The binder here, a 117-residue nanobody, covers a patch of helices and neighbouring loops on 5-carboxymethyl-2-hydroxymuconate isomerase from Lactonifactor. The patch mixes nonpolar side chains with polar and charged ones. All structures and effects below come from computer prediction, and real binding may differ.

The target sequence, possibly a single domain of the enzyme, is: MTVTERYIILFTCIEDQAFGVQEAEMFWRIAADEVYENTGVYISAMICEHKLICGEMLGCKMDERCVQIVCVRNPSEFHSREVYFELLKRILVKVKKQMKNPKAAFTAEQIEFTYFNSVNETDTL

The starting nanobody is: QVQLQESGGGLVQAGGSLRLSCAASGSISSNLFMGWYRQAPGKQRELVAVIAKNFIKYADSVKGRFTISRDNAKNTVYLQMDSLRPEDTAVYYCNAEQAGGGPRQYWGQGTQVTVSS

Computed backbone of the complex, before any changes:
């Protein structure tokens, strides 16, 4: 196992009903393609939708959408944590703007990482 | 393999300037990130500056004082260090990393930069 980083981004308070996972994916692809053209590094992401439950007494709207974006640096693809994080930040700034600047939370955590090849091999644990 | 040859370190008074050079040779790709890290005694190695095709990043502590540049014909990067401060004293390491080519980093041997007050 190799130590790496997992980044979790939450966009909340997405007020435009037209913005969800499909729009976030589109904006991510555009920004990530630009970074790839400039650097040769493609920052991959997993994107999903959540419902935010935080209570109306705290100013939350019922049925508020939350878009979650998860990125894990694959150390076999890129080694420098600092450069990866800078590229990630540049993508996030662009995507956040395209989504009309929703509220965002950004978390980073250290994780143990192992990649299993999907090729039909005898790599059963 | 990529080999890195560093030069340009030394002793300088505060407010002075130095220019570091790092020449890369060997199996060089167009997606090579090159740059500089530094390590002061008892501290962790930290990024100073990095350059790639259309990408430059500086550490906040050196923005406006240091400039990284690249001569593609020579596969050489330069770090122009102006307005040097005693806290810039460290061993400076050239670094290279290939994007998308596997987990290969390459390091120079380091060059000492000492800034006296």
């Amino acid at each position: 196992m190799t130590v790496t980083e997992r980044y979790i981004i939450l966009f909340t308070c997405i007020e435009d009903q037209a913005f969800g996972v499909q729009e976030a994916e589109m904006f991510w692809r555009i920004a990530a393609d630009e970074v790839y053209e400039n650097t040769g590094v493609y920052i991959s992401a997993m994107i999903c939708e959540h419902k935010l439950i935080c209570g109306e007494m705290l100013g939350c709207k019922m049925d508020e959408r939350c878009v979650q974006i998860v990125c894990v640096r694959n150390p076999s693809e890129f080694h420098s944590r600092e450069v990866y994080f800078e590229l990630l930040k540049r993508i996030l700034v662009k995507v956040k703007k395209q989504m009309k600047n929703p509220k965002a939370a950004f978390t980073a955590e250290q994780i143990e990482f192992t990649y299993f090849n999907s090729v039909n091999e005898t790599d059963t644990l | 393999q990529v080999q890195l040859q560093e030069s340009g370190g030394g002793l300088v008074q505060a407010g002075g300037s130095l220019r570091l050079s790092c020449a890369a040779s060997g199996s060089i790709s167009s997606n090579l990130f090159m740059g500089w890290y530094r390590q002061a005694p008892g501290k962790q190695r930290e990024l100073v500056a990095v350059i790639a095709k259309n990408f430059i990043k500086y550490a906040d502590s050196v923005k406006g004082r240091f400039t990284i540049s690249r001569d593609n014909a020579k596969n050489t990067v330069y770090l122009q260090m102006d307005s040097l401060r005693p806290e810039d004293t460290a061993v400076y390491y050239c670094n290279a990393e290939q994007a998308g080519g596997g987990p290969r980093q390459y390091w120079g041997q380091g060059t000492q930069v000492t800034v006296s007050s």

Numbering runs sequentially along each chain rather than following an antibody scheme. Each trial alters the incumbent, the best design so far, and is judged against it. Replaced residues always belong to the binder, and the residues they touch belong to the target.

Trial 1. Gly102, in the binder's CDR3 loop, only grazes the target's Ser76 and Glu77. Is the interaction likely to be reinforced by Gly102Glu?

Prediction: No, it is likely left as is, and the incumbent stays. The glutamate finds no lasting partner. Elsewhere, the binder's Asn54 gains a hydrogen bond to the target's Asn38, while its Phe55 loses touch with Thr39.

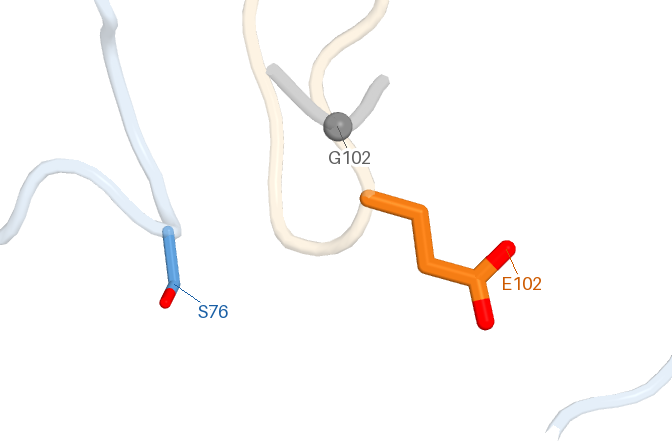
Gly102Glu beside Ser76, with the old side chain in gray, the new one in orange and target residues in blue. Dashes in these pictures mark polar contacts in a single prediction; the description keeps to bonds found in a majority of the models.

Trial 2. Phe33, in CDR1, rests against the target's Thr39, Val41, Phe78 and Val83. Should we worry that Phe33Thr might harm binding?

Prediction: Yes, binding is expected to worsen, and the replacement is dropped. The variant cannot be placed on the target with confidence. Threonine is probably too short and too polar to cover this largely nonpolar patch.

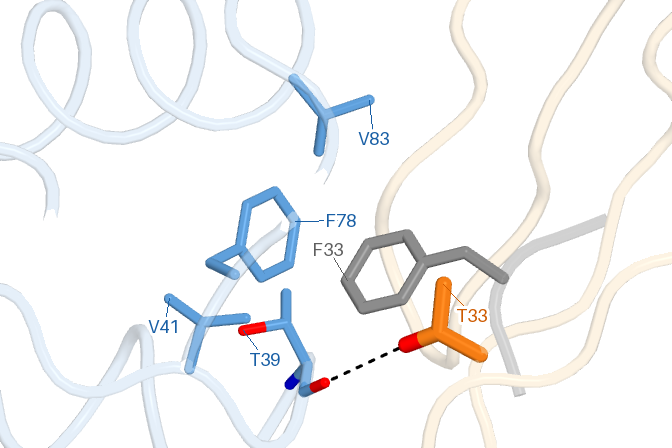
Phe33Thr with the target's Thr39, Val41, Phe78 and Val83.

Trial 3. Pro103, in CDR3, lies against Ser76 in a target loop. Does Pro103Ala bring a gain, a loss or no change?

Prediction: A gain, and this variant becomes the incumbent. Ala103 forms a backbone-to-backbone hydrogen bond with Ser76 and touches Glu77. Unlike proline, alanine has a backbone NH and is less constrained, either of which may help the loops pair.

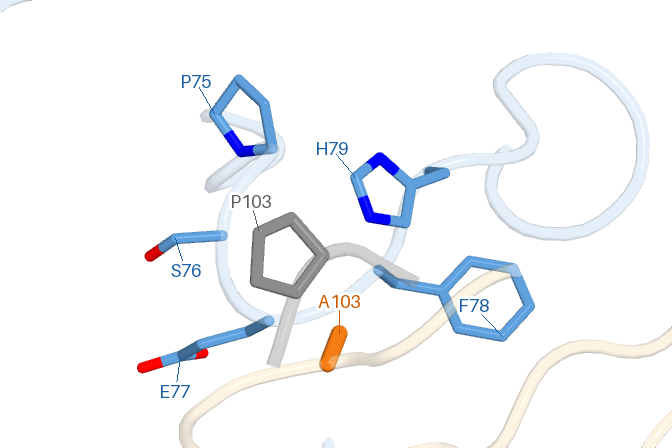
Pro103Ala beside the target loop from Pro75 to His79.

Trial 4. Asn54, in CDR2, touches the target's Asn38 and now hydrogen-bonds to it through both backbone and side chain. Arg104, in CDR3, brushes His79. How does Asn54Lys/Arg104Gln affect the thermodynamic favourability of binding?

Prediction: It is essentially unaffected, so neither replacement is kept. Lys54 retains the contact and the backbone bond, while Gln104 has no stable partner. The lost side-chain hydrogen bond appears to matter little.

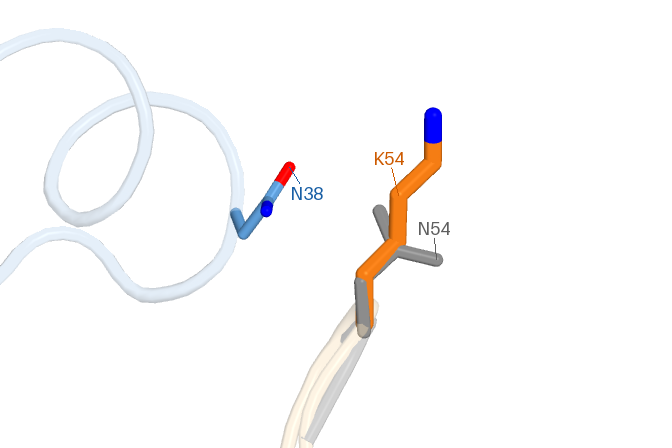
Asn54Lys next to the target's Asn38.

Trial 5. Gln105, in CDR3, leans on the target's His79, which Arg104 only skims. Relative to the incumbent, is Arg104Gln/Gln105Ile a tighter or a looser binder?

Prediction: Neither; modelled affinity about matches the incumbent, which stays. Ile105 takes over the His79 contact and Gln104 again sits free, suggesting that this stretch needs neither arginine's charge nor glutamine's amide.

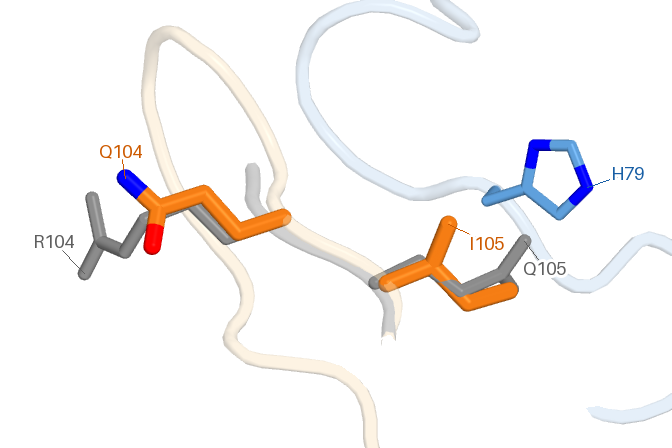
Arg104Gln/Gln105Ile near the target's His79.

Trial 6. Consider Gln105 and its contact with His79 separately. Which direction does binding move with Gln105Ile alone?

Prediction: It stays about flat, and the replacement is set aside. Isoleucine also lies against His79, so a nonpolar side chain seems to serve as well as a polar one.

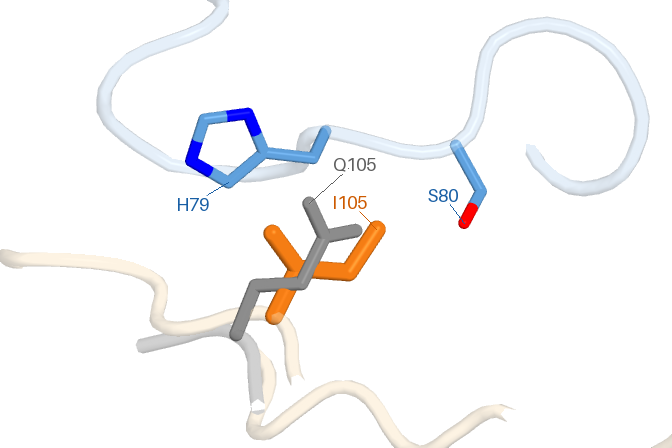
Gln105Ile with the target's His79 and Ser80.

Trial 7. Phe33 covers the patch around the target's Val41 and Phe78, while Lys53, in CDR2, just reaches Glu37 and Asn38. Is Phe33Asn/Lys53Thr likely to reinforce the interaction?

Prediction: No, it is likely undermined severely, and the pair is discarded. No reliable binding geometry emerges. A small polar residue at 33 is the natural suspect after the threonine result, but a contribution from Lys53Thr cannot be excluded.

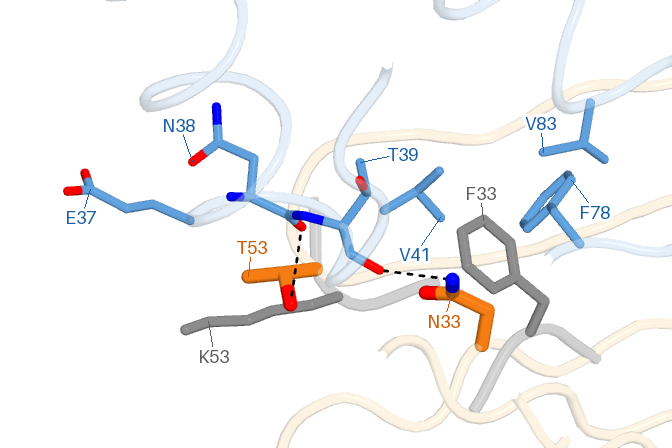
Phe33Asn/Lys53Thr with the target's Glu37, Asn38, Thr39, Val41, Phe78 and Val83.

Trial 8. Lys53 has only that glancing contact with Glu37 and Asn38. Is there reason to fear that Lys53Arg will damage binding?

Prediction: No, it seems to leave binding alone, and the incumbent holds. Arg53 hydrogen-bonds to the Glu37 backbone and lies along Asn38 and Thr39, while the binder's Asn31 loses contact with the target's Gly40. New contacts need not add up to a better design.

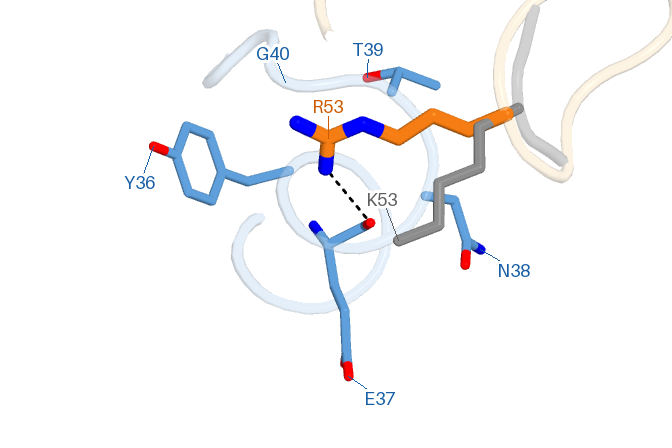
Lys53Arg beside the target's Tyr36 through Gly40.

Trial 9. Asn54 hydrogen-bonds to the target's Asn38. Glu97, in CDR3, sits against Phe78 and His79 and hydrogen-bonds to the backbone of His79 and Ser80. Gain, loss or no change from Asn54Arg/Glu97Met?

Prediction: A large loss, so the pair is rejected. The position of the binder becomes uncertain. Methionine cannot reproduce a carboxylate's hydrogen bonds, and position 54 has already tolerated lysine, so Glu97Met is the likelier cause, though it is not tested alone.

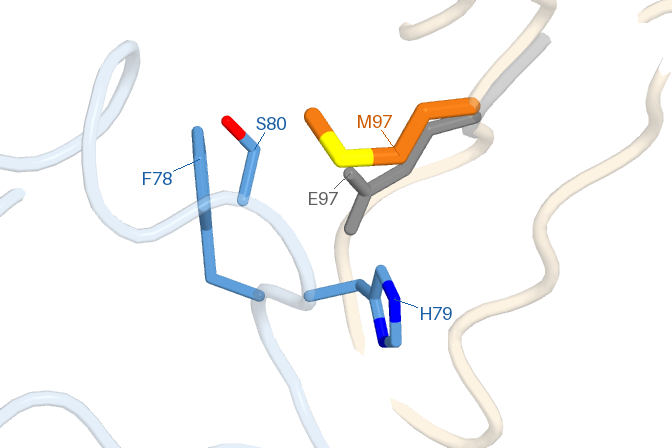
Glu97Met with the target's Phe78, His79 and Ser80.

Trial 10. Lys57, in CDR2, touches the target's Glu86 and forms a salt bridge with it, but also lies near the target's positively charged Lys89. What does Lys57Ala do to the favourability of binding?

Prediction: It goes up, and the variant takes over as incumbent. Ala57 still touches Glu86. The binder's Phe33 now reaches Leu87, while its Asn31 leaves Gly40 and its Phe55 leaves Val83. Relief of repulsion from Lys89 may outweigh the salt bridge, which is often worth little when exposed to water.

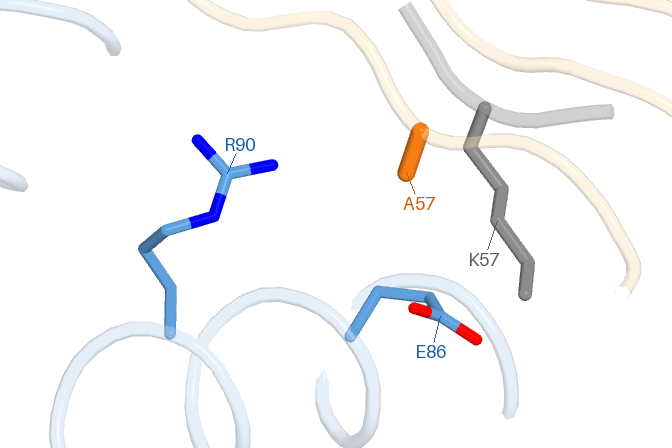
Lys57Ala near the target's Glu86 and Arg90.

Trial 11. Asn54 now meets the target's Asn38 through close contact and a backbone hydrogen bond. Does Asn54His bind more tightly or more loosely?

Prediction: Neither; expected affinity is about the same, and asparagine stays. His54 preserves both interactions, as might be expected when the hydrogen bond belongs to the main chain.

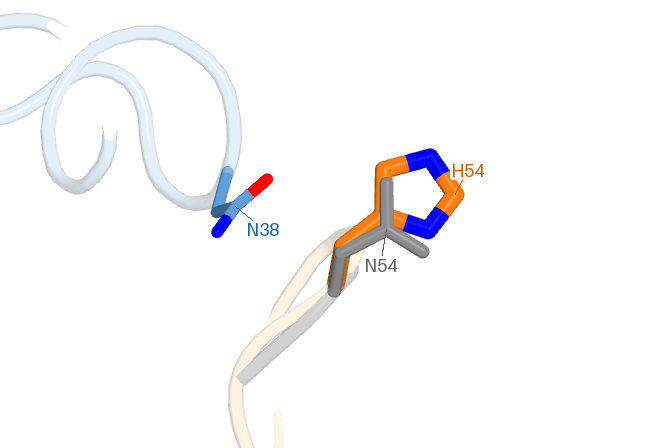
Asn54His against the target's Asn38.

Trial 12. Phe33 now spans the target's Thr39, Val41, Phe78, Val83 and Leu87. Which way does Phe33Leu move binding?

Prediction: It remains roughly level, and the incumbent keeps phenylalanine. Leu33 touches only Thr39 and Phe78. The binder's Ala99 settles against Val41, and its Lys53 meets Asn38, taking over the backbone bond from Asn54. A sizeable nonpolar side chain apparently suffices at 33, perhaps helped by these adjustments.

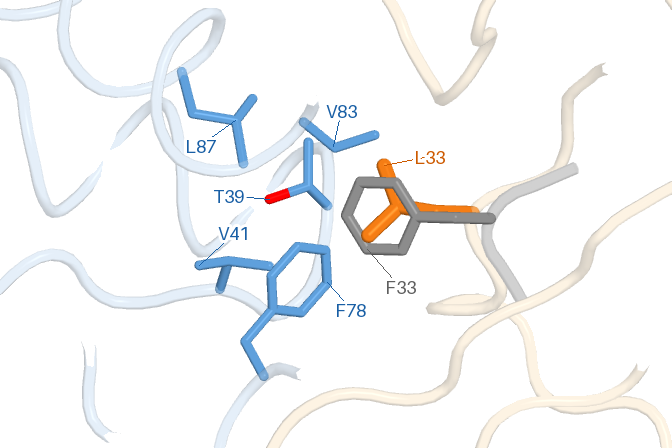
Phe33Leu with the target's Thr39, Val41, Phe78, Val83 and Leu87.

Trial 13. Gly100, in CDR3, makes slight contact with the target's Ser76 and Glu77. Is the interaction likely to be strengthened by Gly100Glu?

Prediction: No, it is likely weakened greatly, and glycine is retained. There is no trustworthy complex to inspect. The new carboxylate may repel Glu77, or the loop may need glycine's small size and backbone freedom.

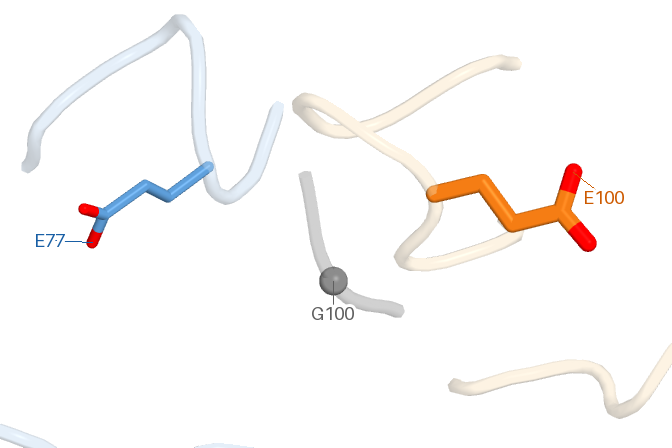
Gly100Glu near the target's Glu77, with the variant laid onto the earlier design's pose.

Trial 14. Phe33 occupies the nonpolar patch, and Glu97 hydrogen-bonds to the backbone of the target's His79 and Ser80. Should Phe33Trp/Glu97Asp make us worry about binding?

Prediction: Yes, binding is expected to worsen sharply, and both replacements are dropped. The docking is too doubtful to assign contacts. Tryptophan may be too bulky, or aspartate too short to reach the backbone; the trial cannot separate these explanations.

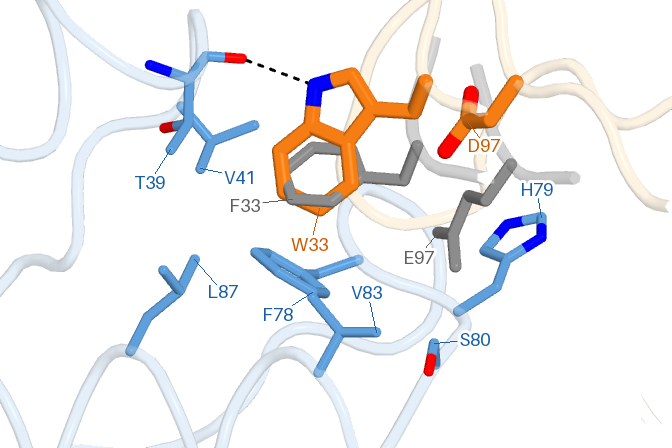
Phe33Trp/Glu97Asp with the target's Thr39, Val41, Phe78, His79, Ser80, Val83 and Leu87.

Trial 15. Phe55, in CDR2, lies against the target's Thr39, Glu86, Leu87 and Arg90, sharing Thr39 and Leu87 with Phe33. Is Phe33Tyr/Phe55Asp a gain, a loss or no change?

Prediction: A large loss, leaving the incumbent in place. No dependable arrangement of the chains is found. Aspartate would remove a broad nonpolar contact and put negative charge near Glu86, while tyrosine might bury an unpaired hydroxyl. Either or both could be responsible.

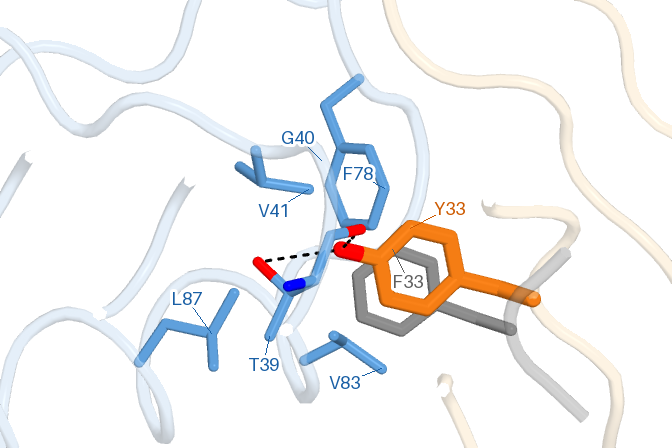
Phe33Tyr with the target's Thr39, Gly40, Val41, Phe78, Val83 and Leu87.

Trial 16. In CDR3, Ala99 scarcely reaches the target's Val41, and Gln105 both touches His79 and now hydrogen-bonds to it. How does the favourability of binding respond to Ala99Pro/Gln105Ile?

Prediction: It rises, and both replacements enter the incumbent. Pro99 nestles against Val41 and Phe78, while Ile105 keeps the His79 contact without the hydrogen bond. Gln105Ile alone was neutral in an earlier incumbent, which points toward proline, whose ring may add nonpolar contact and stiffen the loop. Proline is not tested alone, however.

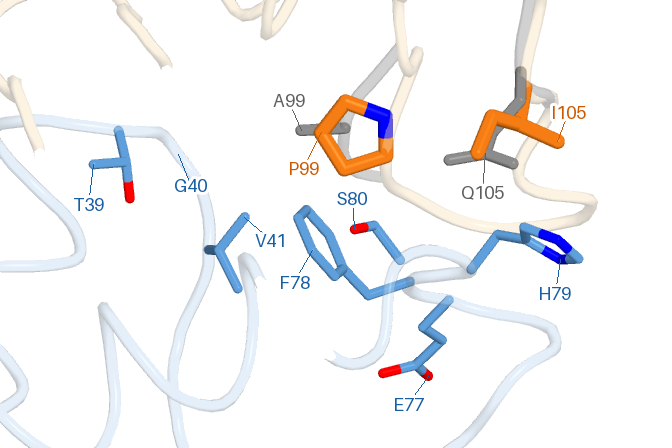
Ala99Pro/Gln105Ile among the target's Thr39 to Val41 and Glu77 to Ser80.

Trial 17. Ser30, in CDR1, has no persistent contact with the target, and Asn54 keeps its contact and backbone bond with Asn38. Is Ser30Asn/Asn54Lys tighter or looser than the incumbent?

Prediction: Neither; computed affinity is about equal, and the pair is not adopted. Asn30 also stays clear of the target, Lys54 preserves the Asn38 interactions, and the binder's Lys53 moves against Asn38 as well. Neither original side chain seems essential.

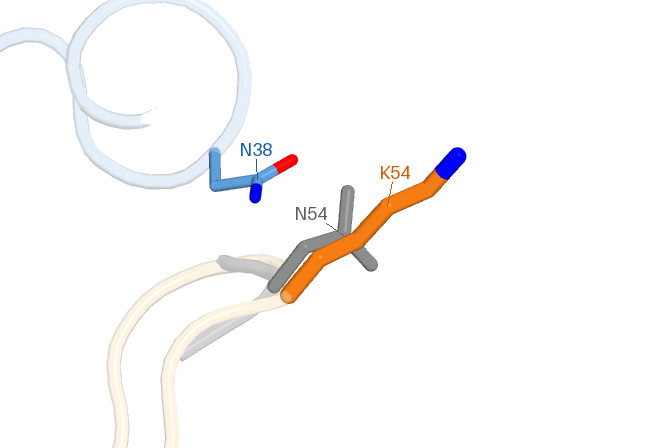
Asn54Lys beside the target's Asn38.

The best design overall carries Lys57Ala/Ala99Pro/Pro103Ala/Gln105Ile. It is predicted to bind far better than the starting nanobody, although confidence in its interface is only moderate.

Its sequence is: QVQLQESGGGLVQAGGSLRLSCAASGSISSNLFMGWYRQAPGKQRELVAVIAKNFIAYADSVKGRFTISRDNAKNTVYLQMDSLRPEDTAVYYCNAEQPGGGARIYWGQGTQVTVSS

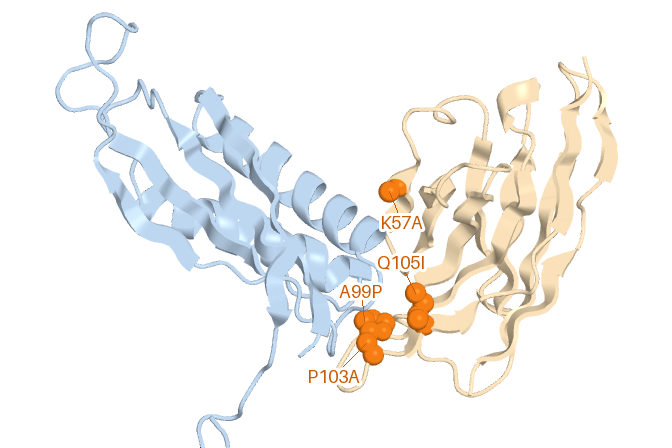
The final complex, with the target in pale blue, the binder in pale orange and the side chains that differ from the start as orange spheres.

The predictions favor a binder that covers the target's Thr39, Val41, Phe78, Val83 and Leu87 with nonpolar side chains. Binder position 33 suits phenylalanine or leucine, with Phe55 alongside and Pro99 against Val41 and Phe78. The framework adds Leu47 against Val83 and a hydrogen bond from Tyr37 to Ser80.

Along the target loop from Ser76 to Ser80, they favor hydrogen bonds to the backbone. The binder's Glu97 supplies these through its side chain, and Gly100, Gly102 and Ala103 through their main chain. Near the target's Glu86 and Lys89, alanine is preferred to lysine at binder position 57. Positions 54, 104 and 105 accept some variety.

The predictions argue against small polar residues at binder position 33, glutamate at 100 and proline at 103. Replacing Glu97 or Phe55, or enlarging Phe33, also looks risky, although that evidence comes only from paired replacements.